# A nanobody on the helical face of a Rap1a domain protein

The surface this nanobody covers is mostly helix, with an adjoining stretch of loop. It is rich in glutamate and aspartate, interspersed with basic and hydrophobic side chains, and belongs to a Rap1a immunity protein domain-containing protein from an unclassified Mesorhizobium.

Target sequence: MRASFVSLLFIAMSIGGANADATRDAYEACLDAGFQKFKDLCEPADLVARTVAFECNPQLYDLIRSMPRFETTDKVTLAQKLDKEEEIIAHVLEYRLQHPCRIN

Starting nanobody: EVQLVESGGGVVQPGGSLRLSCAASGFLFIFYDMSWVRQAPGKGPEWVSSIKGSGGKILYADSVKGRFTISRDNSKNTLYLQMNSLRPEDTALYYCARDNLLGSPGQFDVSSQGTLVTVSS

All structures and binding effects here are model predictions, and experiments might show something different. Numbering runs sequentially along each chain, without an antibody scheme. Every mutation is made in the binder and judged against the parent, the best design at that point.

## CDR3 and its base

Binder S104, in the third binding loop (CDR3), only grazes target K81. Is there any binding benefit from S104P?

Yes, a predicted benefit, and the mutation is carried forward. The pose shifts and proline rests against target F70. Binder D99 and N100 engage target K81 and binder L102 reaches target A20, while binder F31 leaves target H91. Proline probably both stiffens the loop and offers the aromatic ring a nonpolar partner.

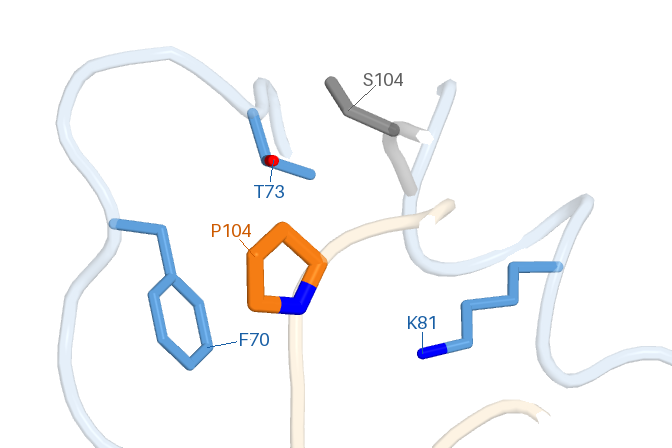
S104P is shown in the new pose, with the old side chain overlaid in gray, the new one in orange, and target F70, T73 and K81 in blue. Dashes in these pictures mark polar contacts in a single prediction; a bond that most other predictions lack is treated as absent in the text.

In this parent, binder D109 lightly touches target A12, M13 and R24. Should D109L be considered a gain-of-binding variant?

No, it is predicted to lose a great deal of binding, so aspartate stays. No reliable pose emerges. The aspartate forms a salt bridge with target R24 in the starting design, which suggests that leucine removes a useful attraction.

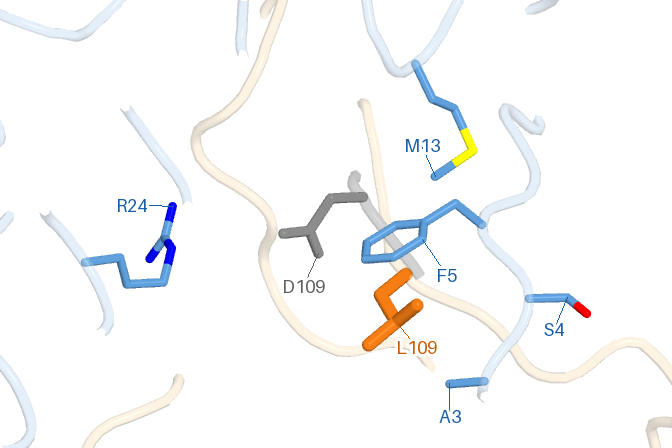
D109L is shown with target A3, S4, F5, M13 and R24.

## CDR1, CDR2 and the acidic helices

Binder L28 lies against target E28 and D32, with a backbone hydrogen bond to the glutamate. Does L28K tend to improve or spoil binding?

It tends to improve predicted binding, and joins the parent. In a shifted pose, lysine keeps those contacts and adds a salt bridge to target D32. Its methylene chain can apparently pack as leucine does, while its positive tip suits the acidic surroundings.

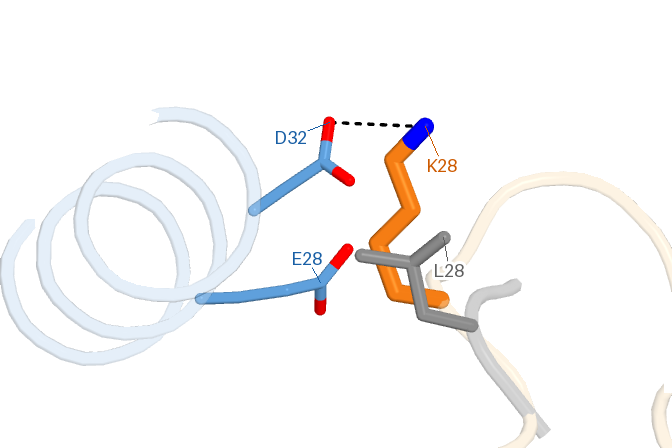
L28K is shown beside target E28 and D32.

Binder G53, in CDR2, just brushes target E87. Consider G53P: does it raise, lower or preserve binding?

It lowers predicted binding sharply, and glycine is retained. The variant cannot be placed with confidence. Glycine allows backbone angles that proline forbids, so the ring may distort the turn between binder K52 and S54.

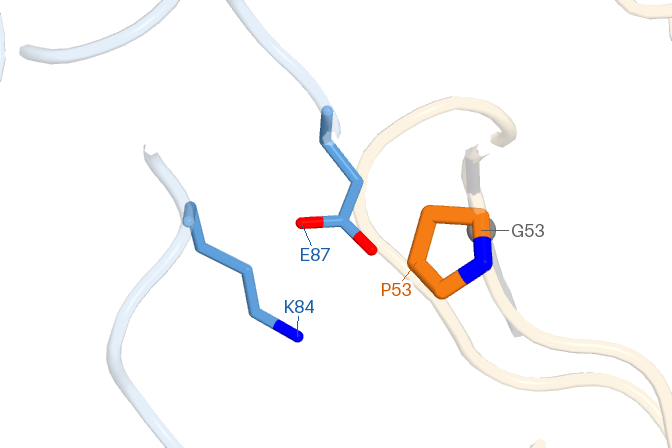
G53P is laid onto the parent's pose, near target K84 and E87.

Back in CDR1, binder F27 makes only glancing contact with target E28. Does F27K bring any binding benefit?

None: it is a predicted liability and is dropped. The lysine finds no lasting partner, and the pose shifts. Binder K28 loses its backbone hydrogen bond and salt bridge, binder L102 trades target L63 for D21, and binder F31 gains contact with target K84. The phenylalanine may support the loop shape that positions its neighbor.

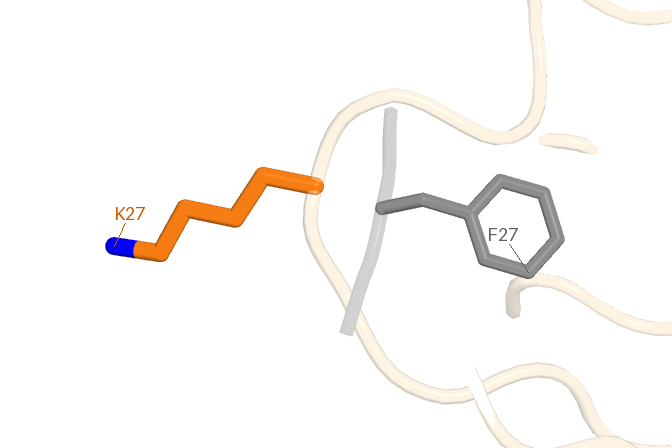
F27K is shown with the parent laid onto the new pose and no target residue near enough to draw.

The parent therefore still has F27 at the fringe of target E28. Should F27R count as a gain-of-binding variant?

No, the computed loss is large, and phenylalanine remains. There is no dependable pose to inspect. Since both basic replacements fare poorly, this position probably needs a hydrophobic support for CDR1 more than a charge matched to nearby acids.

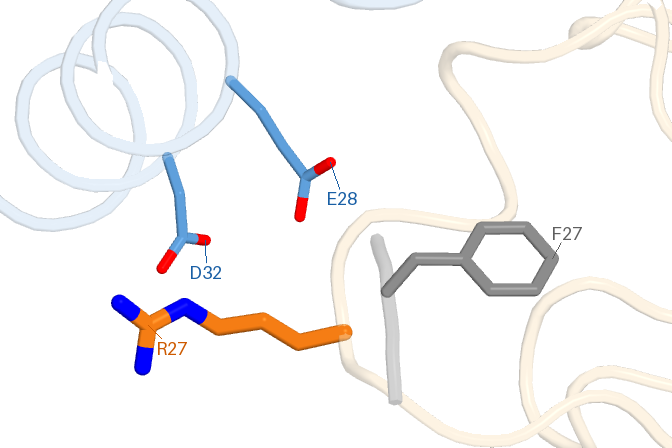
F27R is laid onto the parent's pose, with target E28 and D32.

Binder K52 lies along target E86 and E87 and forms salt bridges with them. Would K52H tend to improve binding or spoil it?

It is predicted to spoil it badly, so lysine is kept. Histidine still touches and hydrogen-bonds to target E87, but the salt bridges vanish. As the pose shifts, binder S54 loses its backbone hydrogen bond to target E87, and binder D99 its bridge to target K81. A shorter, mostly neutral side chain seems a poor match for adjacent glutamates.

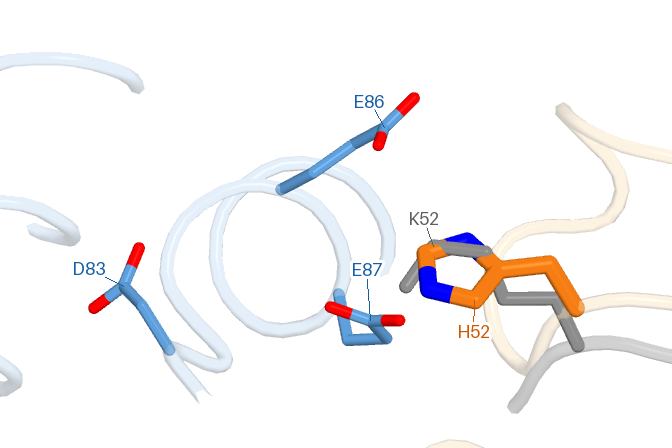
K52H is shown with target D83, E86 and E87.

## Around target R24, E28 and D32

Binder D109 now forms a salt bridge with target R24. Consider D109A: is binding raised, lowered or preserved?

Predicted binding is greatly lowered, and the parent stands. No convincing pose is found. Alanine is small, so leucine's bulk is unlikely to be the whole explanation at this position; both mutations remove the carboxylate.

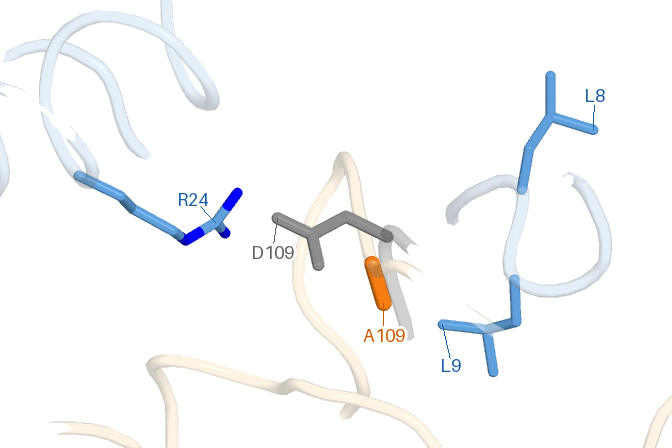
D109A is shown with target L8, L9 and R24.

Binder L101 nestles against target R24 and L82. Is any binding benefit expected from L101M?

Yes, a benefit is predicted, and methionine enters the parent. The pose shifts, but the side chain keeps the same partners, so the contacts do not explain the gain. A flexible, unbranched chain may simply fit this spot more comfortably.

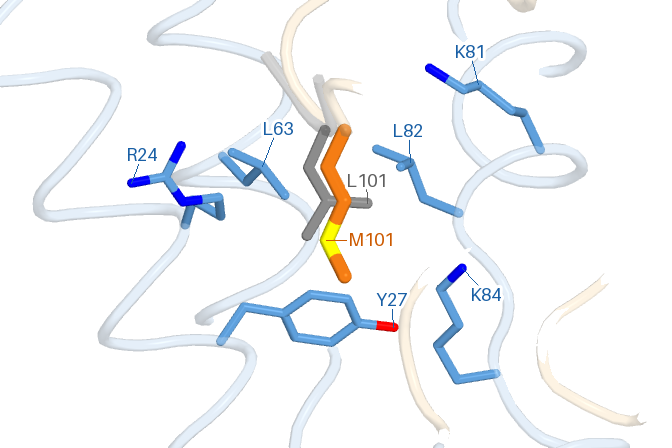
L101M is shown among target R24, Y27, L63, K81, L82 and K84.

With methionine in place, binder D109 still pairs with target R24. Should D109H be regarded as a gain-of-binding variant?

No, modelled binding falls steeply, and the mutation is discarded. Its pose is too uncertain to interpret. Histidine can form hydrogen bonds, but it presumably cannot replace a negative charge opposite arginine.

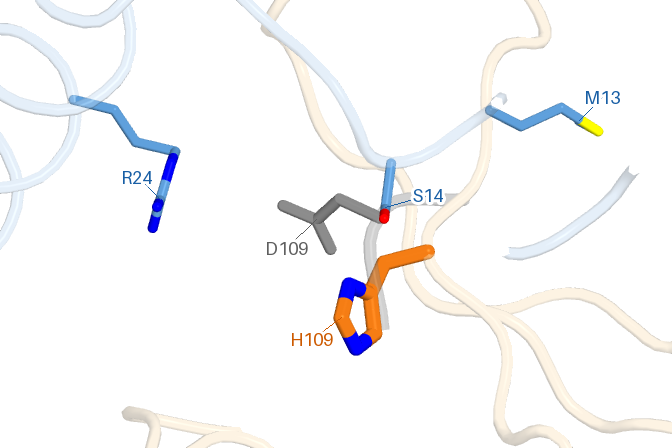
D109H is shown with target M13, S14 and R24.

Binder K28 contacts target E28 and D32, with a backbone hydrogen bond to the former and a salt bridge to the latter. Does the reversion K28L tend to improve or spoil binding?

It spoils predicted binding severely, so lysine stays. Leucine retains the packing and backbone bond but lacks the salt bridge. The pose shifts, separating binder F31 from target D32 and binder P104 from target F70. Together with L28K, this suggests that the charge helps seat the wider interface.

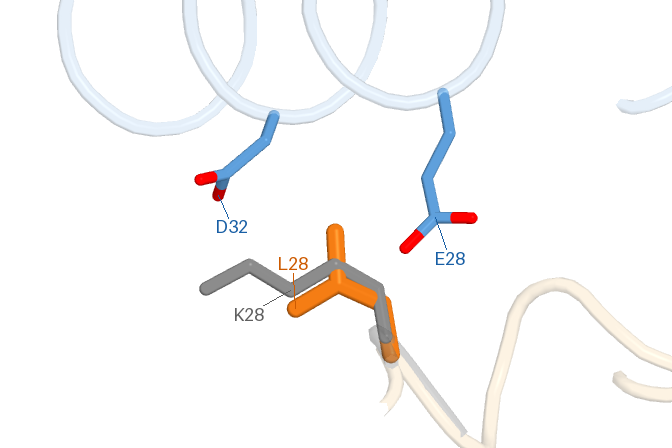
K28L is shown beside target E28 and D32.

## Along CDR3

Binder P105 sits against target K81. Is there any binding benefit from P105Y?

Neither benefit nor harm is predicted, and the parent keeps proline. Tyrosine only skims target K81, and binder K52 loses its packing against target E86. Those particular contacts appear to be dispensable here.

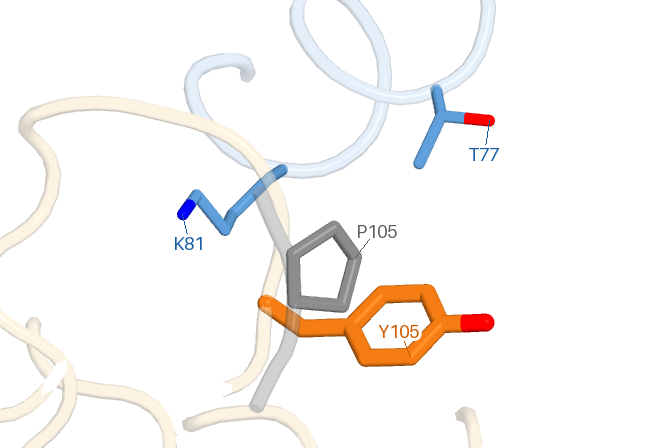
P105Y is shown with target T77 and K81.

Binder Q107 scarcely reaches target R69. Should Q107T be considered a gain-of-binding variant?

Yes, it gains predicted binding and becomes the parent. Threonine has no persistent target contact, the pose shifts, and binder S54 loses a hydrogen bond to target E86. These changes do not account for the gain, though the shorter, branched side chain might favor a useful loop conformation.

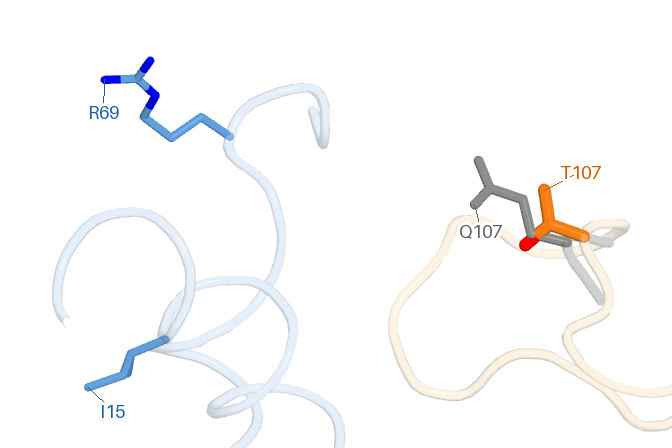
Q107T is shown with target I15 and R69.

Binder P104 now leans on F70 and E71 in the target's loop. Is P104G likely to improve or spoil binding?

It is predicted to spoil it, and proline is retained. Glycine makes no stable contact. In the shifted pose, binder G103 and P105 let go of target K81 and binder S75 loses a hydrogen bond to target E94, although binder K52 gains a bridge to target E86. Removing the ring probably costs both packing surface and rigidity.

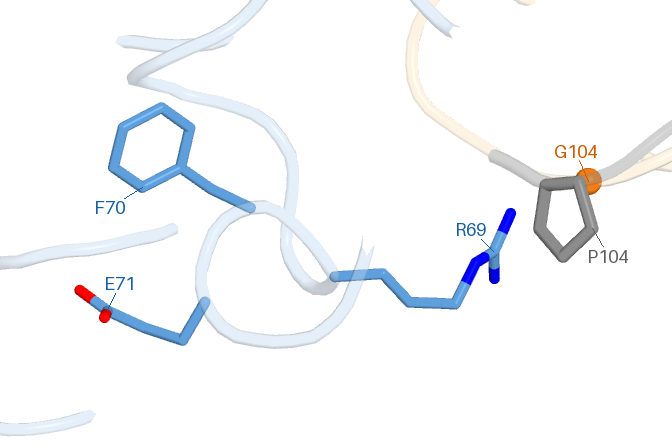
P104G is shown with target R69, F70 and E71.

Consider P104S, which replaces that same proline against target F70 and E71. Does it raise, lower or preserve binding?

It lowers computed binding, leaving the parent unchanged. Serine hydrogen-bonds to target E71, but the packing is gone, as is the backbone bond from binder G103 to target K81. As with glycine, a new polar contact seems insufficient to repay the loss of the ring.

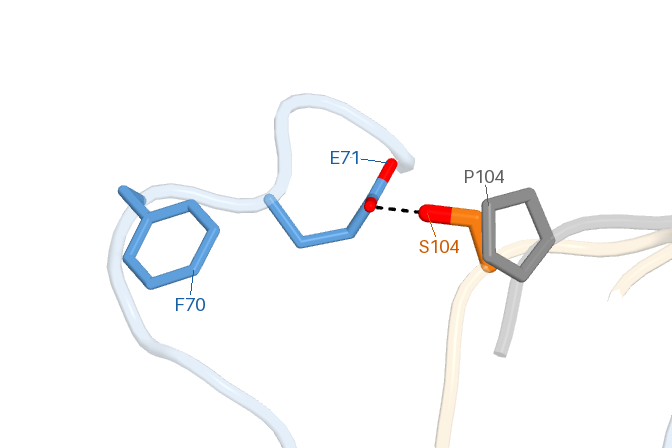
P104S is shown with target F70 and E71.

At the loop's base, binder D109 holds its salt bridge to target R24. Does D109S offer any binding benefit?

None: it is a predicted liability and is not kept. Serine stays marginally in touch with target R24. Binder K52 gains a bridge to target E86 and binder M101 reaches target L63, while binder S75 loses a hydrogen bond to target E94 and binder P105 leaves target K81. The penalty is milder than those of leucine, alanine or histidine, though the parents differ. A small hydroxyl group may partly stand in for aspartate without supplying its charge.

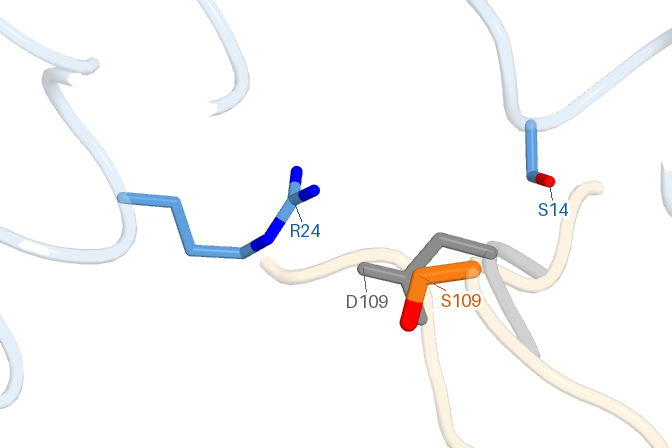
D109S is shown with the parent laid onto the new pose, near target S14 and R24.

## The whole interface

The best design carries L28K, L101M, S104P and Q107T. It is predicted to bind far better than the start, and its interface is modelled with confidence.

Its sequence: EVQLVESGGGVVQPGGSLRLSCAASGFKFIFYDMSWVRQAPGKGPEWVSSIKGSGGKILYADSVKGRFTISRDNSKNTLYLQMNSLRPEDTALYYCARDNMLGPPGTFDVSSQGTLVTVSS

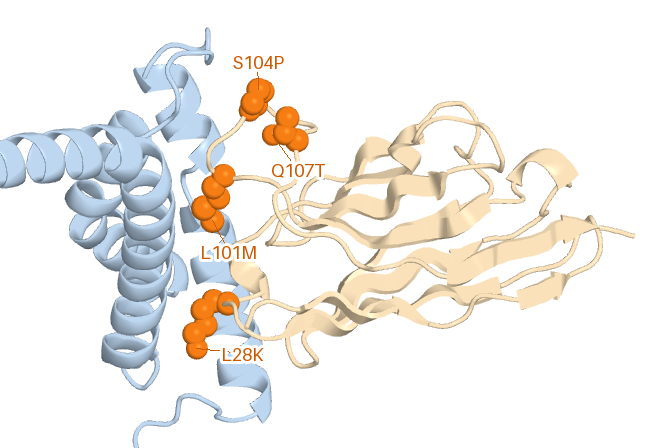
The final complex is shown with the target in pale blue, the binder in pale orange, and side chains that differ from the start as orange spheres.

The predictions favor charges placed directly opposite their partners: lysine at binder 28 for target D32, lysine at binder 52 for target E86 and E87, and aspartate at binder 109 for target R24. In CDR3 they also favor methionine at 101 against target R24 and L82, and proline at 104 against target F70 and E71. Binder I30, F31 and Y32 add packing across the helices, although no trial tests them.

Binder positions with little direct contact matter too, probably through loop shape. The favored residues are phenylalanine at 27, glycine at 53 and threonine at 107, while 105 accepts either proline or tyrosine. The predictions argue against removing the paired charges, loosening the loop at 104, putting proline at 53, or making position 27 basic merely because the target nearby is acidic.